# Minibinder substitutions against a YopX domain protein

Our target is a YopX protein domain-containing protein from an Acidobacteriota bacterium.

Target sequence: MIVTKKMLDNEYTGNGVLEDEEAGKKIIAQYTKGKHDGISITRFTKAKHGRNVHIAEEWKDGVKHGLHVSCDKNMPGPHDIELSEYENGEKTNFGTHKFDYNDNTFLGHLDKDNNGIGLLICDDQIFVGELVEGIPSPEGEWIDAEIWKYQL

Starting binder: MSKKSKYSLEELKFFVKEAKKEIEKNKTDSPVAQAQKSILKLLEVLQKKFPDSPVFEIWAERALRVYKFFLKVLKFLESQ

Folding the sequences together gives this model.
């Protein structure tokens, strides 16, 4: 079913495909009374830099609720995936976290002050444990990133 | 005490293995599949090196949530 913004304004309920040519995206989603409710899949197909971005996310009554997964196929590898968790429209501390000052990725729970627990993925090593203000706790452990390759 | 997650480690390994099979069948529908693959790698390393770590417990529970989400996405796409 092709879904338009006018149909959503008229409280459309059902599945469908909404194409937004100006934004260069295609949204395949479930709707209840004109609002996102259930699965939503977005593909960016028009802009050079957004051409291969794919998003899958969960909605409840018009707000994000559940998992959000995105992938930028222009940057292949583990750093090209974003995983987030939402509760009633609010992002939780769980997911993938990137930093403005380096290329590391943290997977786990991390608050706005960079306190948390999970894995810090660096070029040569992976840290397992707690971060305190972005610094790996000495009670955590470092493993060789090469062992990650052999375990998979 | 067995309250680390609702599922045993063996049950989680089974779920992750089944999710891997589904990912291989759906190679072109990639964001959830890539995320699940990354979480599977993470869980296997944690299982071998840190089976009693709180890090493993957090990720084991989340791996199941991502697997369930993957199944929902797959079912939805098949209905289109």
């Amino acid at each position: 079913m092709i879904v338009t913004k006018k149909m959503l304004d008229n409280e459309y309920t059902g599945n469908g495909v909404l194409e937004d040519e100006e934004a260069g995206k295609k949204i395949i989603a479930q709707y209840t009374k004109g609002k996102h409710d259930g699965i939503s899949i977005t593909r960016f197909t028009k802009a050079k830099h957004g051409r291969n971005v794919h998003i899958a996310e969960e909605w409840k009554d018009g707000v994000k609720h559940g998992l959000h997964v995105s992938c930028d196929k222009n940057m292949p590898g583990p750093h090209d995936i974003e995983l987030s968790e939402y509760e009633n429209g609010e992002k939780t501390n769980f997911g993938t976290h990137k930093f403005d000052y380096n290329d590391n990725t943290f997977l786990g729970h991390l608050d706005k002050d960079n306190n948390g627990i999970g894995l810090l993925i660096c070029d040569d090593q992976i840290f397992v444990g707690e971060l305190v203000e972005g610094i790996p706790s000495p009670e955590g452990e470092w493993i060789d990133a090469e062992i990650w390759k052999y375990q998979l | 005490m067995s309250k680390k997650s609702k599922y045993s480690l063996e049950e989680l390994k089974f779920f992750v293995k089944e999710a891997k099979k589904e990912i291989e069948k759906n190679k072109t529908d990639s964001p959830v599949a890539q995320a699940q693959k990354s979480i599977l790698k993470l869980l296997e390393v944690l299982q071998k090196k840190f089976p009693d770590s709180p890090v493993f417990e957090i990720w084991a529970e989340r791996a199941l949530r991502v697997y369930k989400f993957f199944l929902k996405v797959l079912k939805f796409l098949e209905s289109q």

Every structure and outcome here comes from a prediction model, and nobody has measured binding.

## Ala35 to Leu, Ser38 to Asn

We begin in the binder's second helix, with leucine in place of Ala35 and asparagine in place of Ser38, and the mutant is predicted to be neutral. Alanine only grazes the target's Val69 and Ile81, whereas leucine rests against both and reaches Leu83. Asparagine settles against the target's Trp148. Contacts slip elsewhere, perhaps offsetting these gains, and the starting design remains our running best.

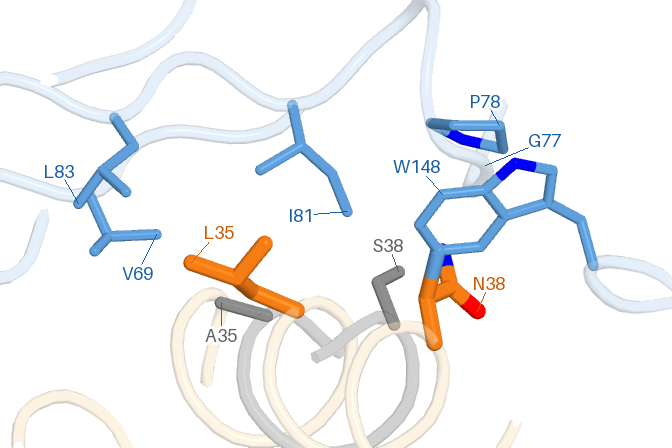
Leucine in place of Ala35 and asparagine in place of Ser38 near target Val69, Ile81, Leu83 and Trp148, with old side chains gray, new ones orange and target residues blue. Throughout, dashed lines are the polar contacts of just the one model drawn; some don't hold up in repeat predictions, and the text doesn't count them.

## Glu24 to Asp, Gln34 to Leu, Val55 to Ile

Aspartate in place of Glu24, leucine in place of Gln34 and isoleucine in place of Val55 leave the prediction about level. Position 24, in the first helix, makes no lasting target contact either way. Leu34 keeps the target's Cys71 and adds Lys73. In the third helix, Ile55 retains the target's Val128 but gives up Ile117 and Gly118. We keep none of these.

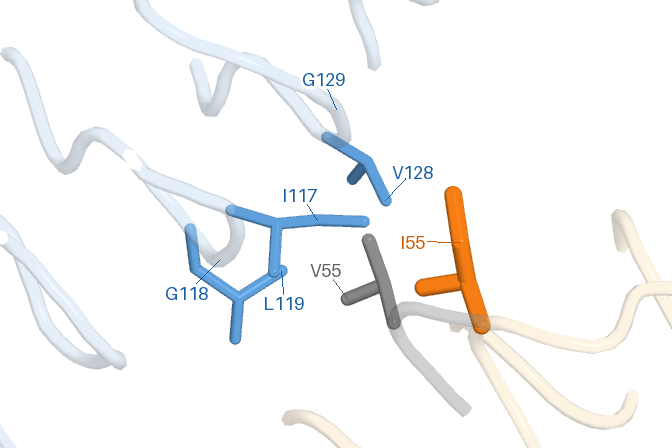
Isoleucine in place of Val55, with target Ile117, Gly118 and Val128.

## Ser38 to Ala, Phe50 to Lys

With alanine in place of Ser38 and lysine in place of Phe50, the calculation shows no real preference. Ala38 leans on the target's Trp148. Phe50, in the loop between the second and third helices, covers the target's Val128, Glu141 and Ile143, while lysine meets only Glu141. The ring seems dispensable here, but the running best stands.

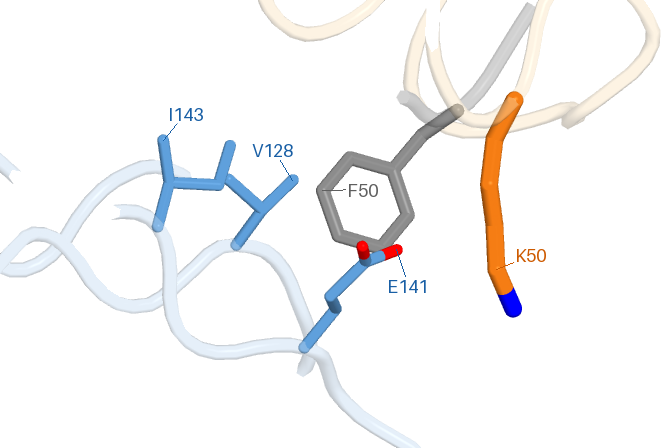
Lysine in place of Phe50, with target Val128, Glu141 and Ile143.

## Pro31 to Leu, Lys49 to Met

Leucine in place of Pro31 with methionine in place of Lys49 is disfavored by the calculation. Leucine keeps proline's target partners, His54, Ser70 and Cys71, and adds Val69 and Ile81, while methionine brushes Val128. These additions don't explain the setback. Proline may help start the second helix, though this mutant cannot separate the substitutions.

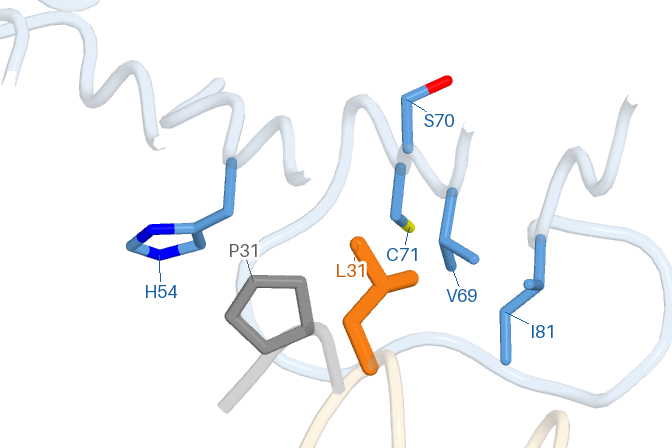
Leucine in place of Pro31, with target His54, Val69, Cys71 and Ile81.

## Lys41 to Leu, Pro54 to Ile, Arg65 to Tyr

Next come leucine in place of Lys41, isoleucine in place of Pro54 and tyrosine in place of Arg65, together predicted to be neutral. Position 41 shifts from the target's Leu152 to Tyr150, and position 54 loses its light touch on Ile117. Tyrosine trades arginine's salt bridge with the target's Glu85 for a hydrogen bond, and lies against Leu67 and Phe94. That acid thus keeps a polar partner. We carry nothing forward.

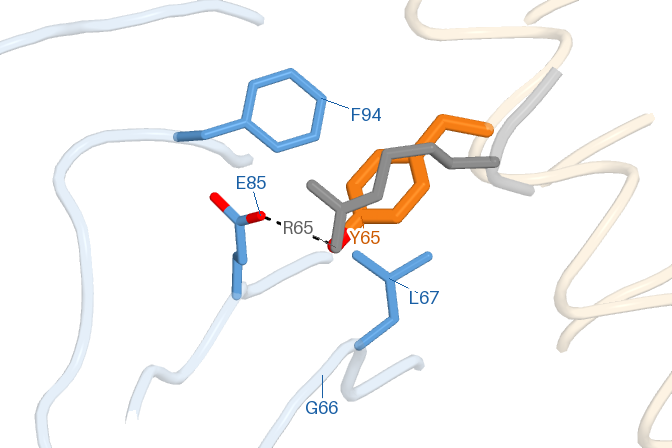
Tyrosine in place of Arg65, with target Leu67, Glu85 and Phe94.

## Val55 to Ala, Val66 to Ser

For alanine in place of Val55 and serine in place of Val66, the predicted effect is negative. Ala55 holds the target's Ile117 but no longer reaches Gly118 or Val128. Val66 sits on the target's Leu67 and Leu83, whereas serine scarcely reaches Leu67. Both substitutions shrink the third helix's hydrophobic face, which plausibly leaves these patches poorly covered.

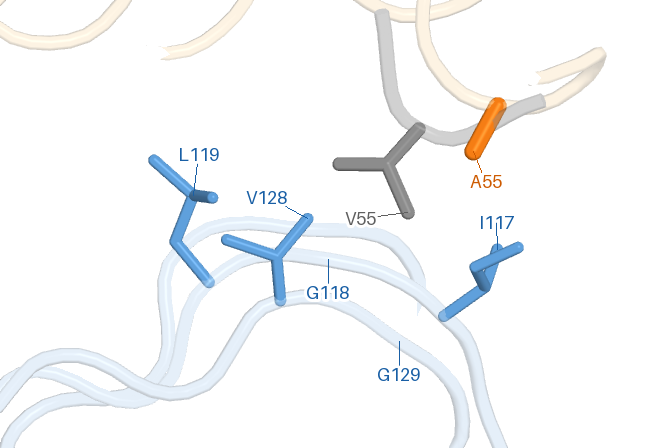
Alanine in place of Val55, with target Ile117, Gly118 and Val128.

## Ile39 to Thr, Leu77 to Phe

Threonine in place of Ile39, paired with phenylalanine in place of Leu77, underperforms in silico. Position 39 loses a faint contact with the target's Leu83, and the ring at 77 finds only the target's Ile41, as leucine does. Nearby and distant contacts loosen, including binder Val66 with target Leu83. Which substitution is responsible remains open.

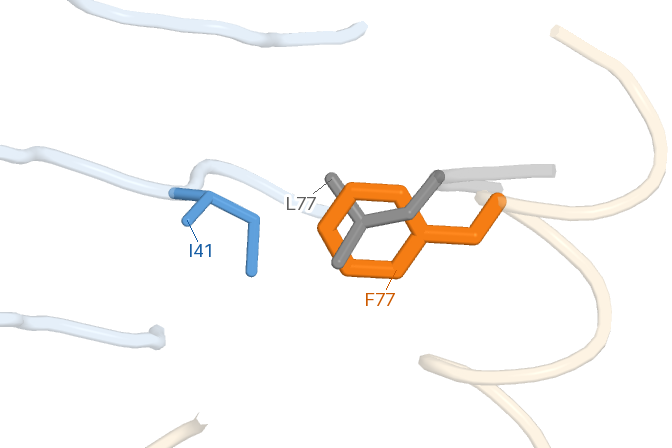
Phenylalanine in place of Leu77, with target Ile41.

## Leu42 to Tyr, Val66 to Phe, Phe76 to Thr

Tyrosine in place of Leu42, phenylalanine in place of Val66 and threonine in place of Phe76 are together favored by the calculation. Tyr42 keeps the target's Leu119 and Trp148 and extends to Pro78, Ile121 and Ile126. Phe66 brings a larger surface to the target's Leu67 and Leu83. Thr76 retreats, holding the target's Ile39 and Ile41 but releasing Asn15, Ile28, Ala29 and Gln30. The new rings may outweigh that loss, though no substitution is isolated. This mutant becomes the running best.

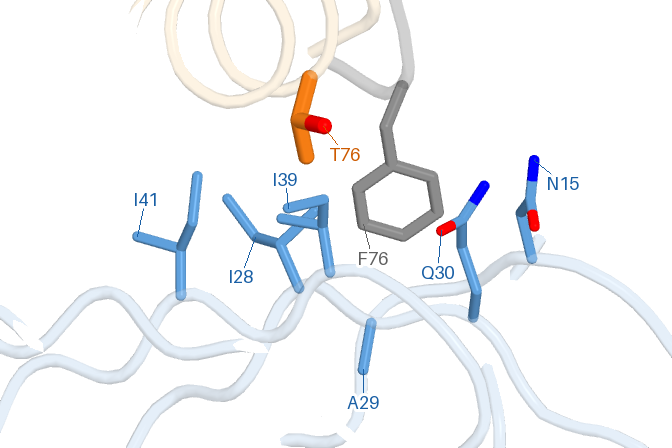
Threonine in place of Phe76, with target Asn15, Ile28, Gln30, Ile39 and Ile41.

## Val55 to Ile, Arg65 to Ala

Isoleucine in place of Val55 and alanine in place of Arg65 are predicted to be strongly deleterious. Ile55 keeps the target's Ile117 and Val128 but loses Gly118 and Gly129. Ala65 gives up the salt bridge to the target's Glu85 and merely skims Leu67. Since Ile55 appeared earlier in a neutral mutant, suspicion falls on alanine, which, unlike tyrosine, offers the acid no partner.

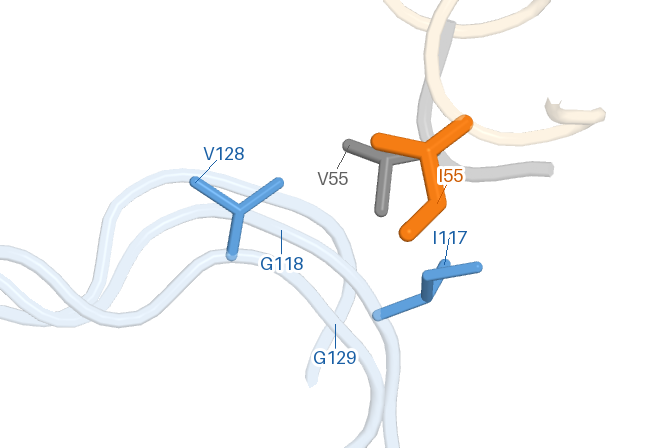
Isoleucine in place of Val55, with target Ile117, Gly118, Val128 and Gly129.

## Ser38 to Asn, Phe70 to Tyr

Asparagine in place of Ser38 with tyrosine in place of Phe70 outperforms the running best in silico and replaces it. Asn38 only grazes the target's Ile81 and Leu152, and neither ring at 70 has a stable target contact. Elsewhere, binder Gln34, Lys41 and Leu46 gain contacts while Pro31, Val32 and Gln36 lose some. The second helix may sit differently, but the contacts give no clear explanation.

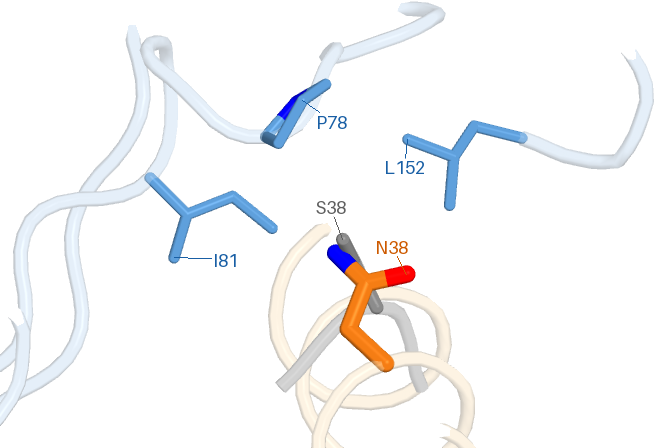
Asparagine in place of Ser38, with target Pro78, Ile81 and Leu152.

## Ala35 to Leu, Thr76 to Phe

Leucine in place of Ala35 and phenylalanine in place of Thr76 are predicted to destabilize the complex substantially. Locally, both add packing: leucine reaches beyond the target's Ile81 to Val69 and Leu83, and phenylalanine recovers the patch around Ile28. Farther away, binder Pro54 and Val55 lose contacts. Leu35 was tolerated earlier, but might now crowd binder Phe66, which shares those target partners.

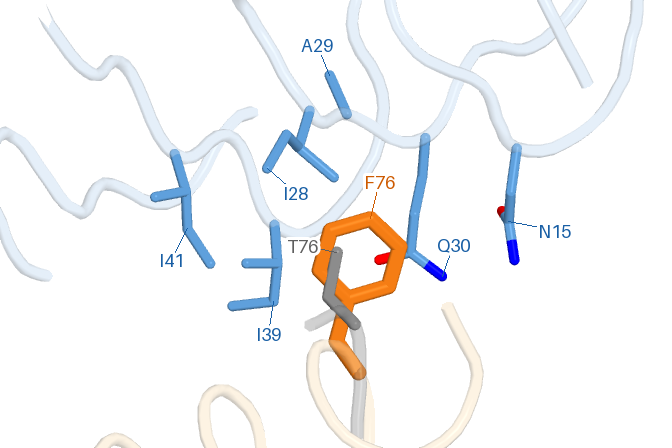
Phenylalanine in place of Thr76, with target Asn15, Ile28, Gln30, Ile39 and Ile41.

## Asn38 to Ala, Ile58 to Thr, Trp59 to Ile

Now we take alanine in place of Asn38, threonine in place of Ile58 and isoleucine in place of Trp59, and the predicted effect is negative. Ala38 falls out of contact, and Thr58 barely reaches the target's His109 and Ile117. Tryptophan spans the target's Phe94, Leu107 and Leu119, while isoleucine retains only Leu107. Lost hydrophobic coverage is a likely cause.

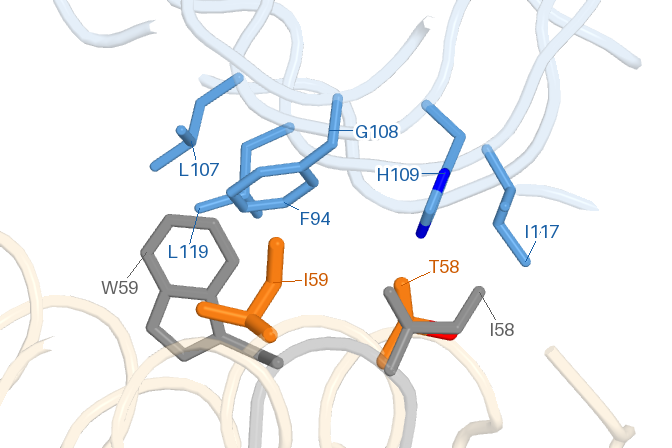
Isoleucine in place of Trp59 and threonine in place of Ile58, with target Phe94, Leu107, His109, Ile117 and Leu119.

## Tyr42 to Ile, Arg62 to Ile

The mutant with isoleucine in place of both Tyr42 and Arg62 is heavily disfavored by the calculation. Ile42 keeps the target's Leu119 and Trp148 and adds Ile147, but loses Leu107 and Ile121. Ile62 still meets the target's Phe94, yet cannot form arginine's salt bridge with Glu85. Either the shorter reach or the missing charge could matter.

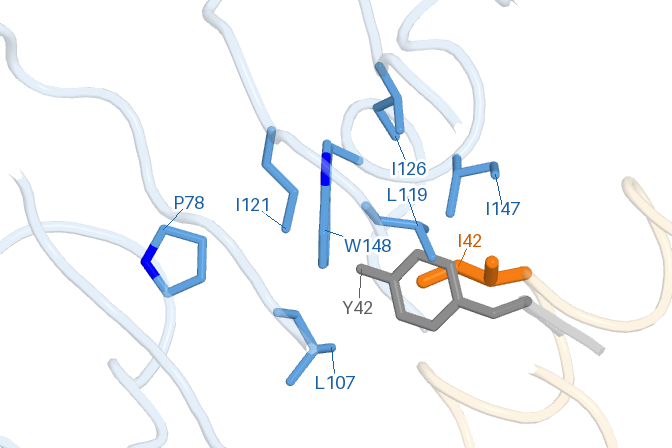
Isoleucine in place of Tyr42, with target Leu107, Leu119, Ile121, Ile147 and Trp148.

## Tyr42 to Phe, Phe50 to Tyr, Val73 to Ile

Phenylalanine in place of Tyr42, tyrosine in place of Phe50 and isoleucine in place of Val73 underperform by a wide margin in silico. Phe42 keeps the target's Leu119 but leaves Leu107, Ile121 and Trp148 for Gly118 and Val128. Tyr50 exchanges its packing for a hydrogen bond to the target's Glu139 backbone. Ile73 keeps the target's Ile41 and swaps Ile39 for Ala56. These small chemical changes appear to rearrange the interface, with no single culprit established.

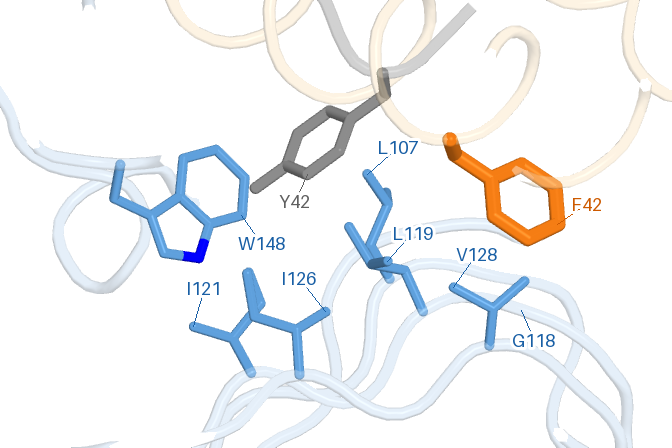
Phenylalanine in place of Tyr42, with target Leu107, Leu119, Ile121, Val128 and Trp148.

## Phe66 to Tyr, Thr76 to Phe

Tyrosine in place of Phe66 and phenylalanine in place of Thr76 are predicted to be beneficial, giving a new running best. Tyr66 preserves the packing on the target's Leu67, Val69 and Leu83, and its hydroxyl forms a hydrogen bond with Glu85. Phe76 again spreads across the patch around the target's Ile28, and binder Asp29 gains a salt bridge to target Lys73. Restoring Phe76 alongside Leu35 was strongly disfavored, so the accompanying substitution seems to matter greatly.

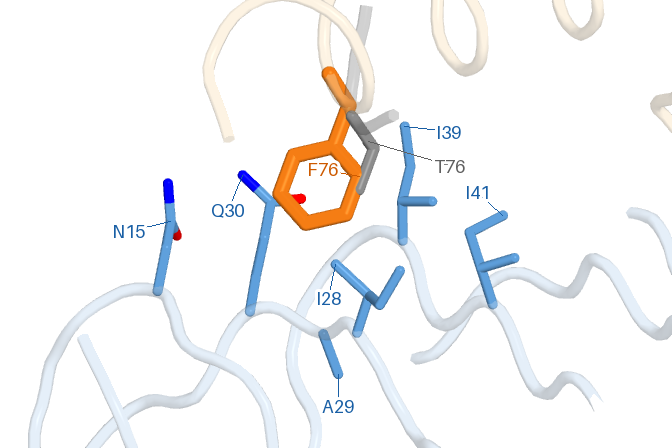
Phenylalanine in place of Thr76, with target Asn15, Ile28, Gln30, Ile39 and Ile41.

## Ile58 to Leu, Phe76 to Leu

Leucine in place of both Ile58 and Phe76 makes little difference in silico. Leu58 keeps the target's His109 and trades Ile117 for Phe94. Leu76 covers phenylalanine's patch except the target's Ile41, which binder Leu77 picks up. Aromaticity seems optional at 76, but the running best stays.

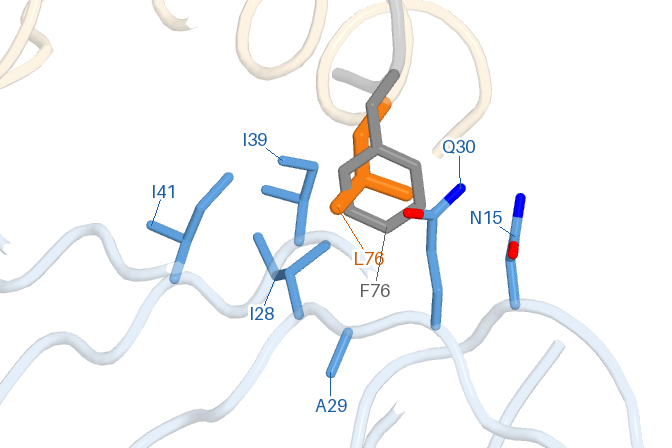
Leucine in place of Phe76, with target Asn15, Ile28, Gln30, Ile39 and Ile41.

## Lys72 to Leu, Leu77 to Trp

Leucine in place of Lys72 and tryptophan in place of Leu77 are predicted to be neutral. Leu72 forfeits the salt bridge with the target's Glu58. Tryptophan rests against the target's Ile28, Ile41 and Arg43, which Leu77 only brushes. The changes may cancel, or both may matter little, and we retain neither.

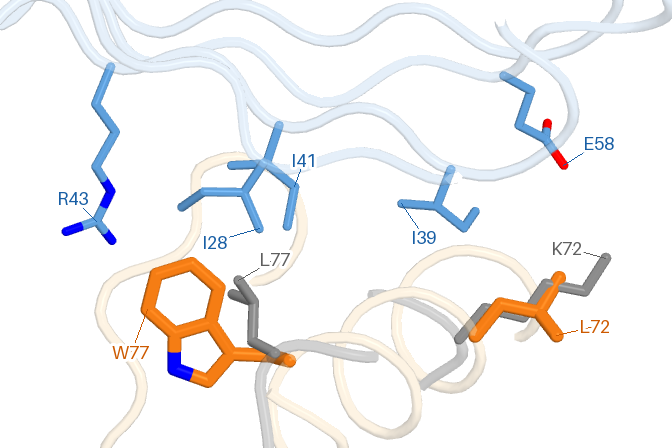
Tryptophan in place of Leu77 and leucine in place of Lys72, with target Ile28, Ile39, Ile41, Arg43 and Glu58.

## Val45 to Ala, Tyr66 to His

With alanine in place of Val45 and histidine in place of Tyr66, the predicted effect is strongly negative. Valine lightly touches the target's Ile143 and Ile147, while alanine sits against Ile147 alone. Histidine keeps the target's Leu67 and Leu83 but loses Val69 and the hydrogen bond to Glu85. Its smaller, more polar ring probably suits this patch poorly, although alanine may contribute.

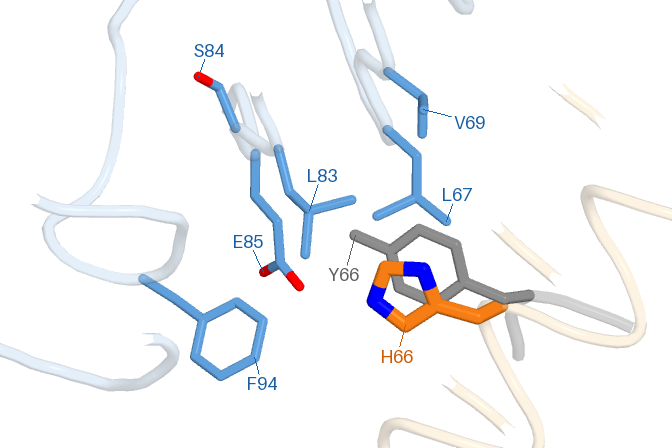
Histidine in place of Tyr66, with target Leu67, Val69, Leu83 and Glu85.

## What the target wants

The best design overall has tyrosine in place of Leu42, Val66 and Phe70, and asparagine in place of Ser38, with Phe76 back as it began. It far outperforms the start in silico, and its interface is predicted with confidence.

Final binder: MSKKSKYSLEELKFFVKEAKKEIEKNKTDSPVAQAQKNILKYLEVLQKKFPDSPVFEIWAERALRYYKFYLKVLKFLESQ

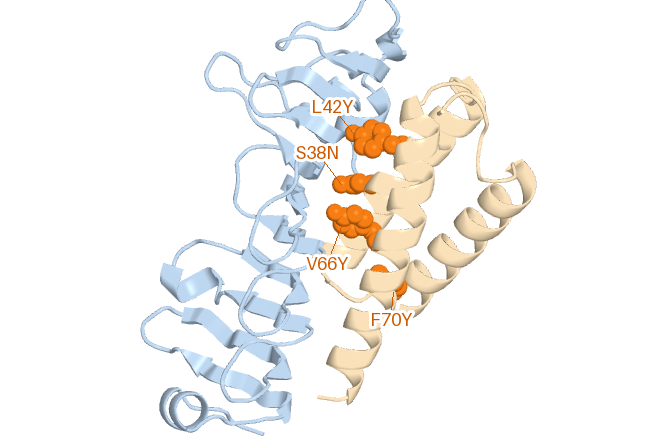
The final complex, with the target pale blue, the binder pale orange and side chains that differ from the start as orange spheres.

The predictions favor broad hydrophobic coverage from the binder's second and third helices, with polar partners for the target's Glu85. Because substitutions came in groups, individual preferences are inferences.

On the binder, the calculation favors Tyr42 and Trp59 over the target's Leu107 and Leu119, with Val55 and isoleucine or leucine at 58 alongside. Tyr66 suits the place where the target's Leu67, Val69 and Leu83 border Glu85, and binder Arg62 and Arg65 complement that acid. Binder Phe69, never varied, lies across the target's Ala56 to Glu58, and phenylalanine or leucine at 76 covers the patch around its Ile28. Binder Asn38 and Tyr70 are favored as a pair, for unclear reasons.

The predictions caution against mutants that shrink binder residues 55, 58, 59 or 66, replace Tyr42 or Pro31, or put purely nonpolar side chains at 62 or 65. They also discourage adding bulk just to gain contacts, as Leu35 suggests once a ring occupies position 66.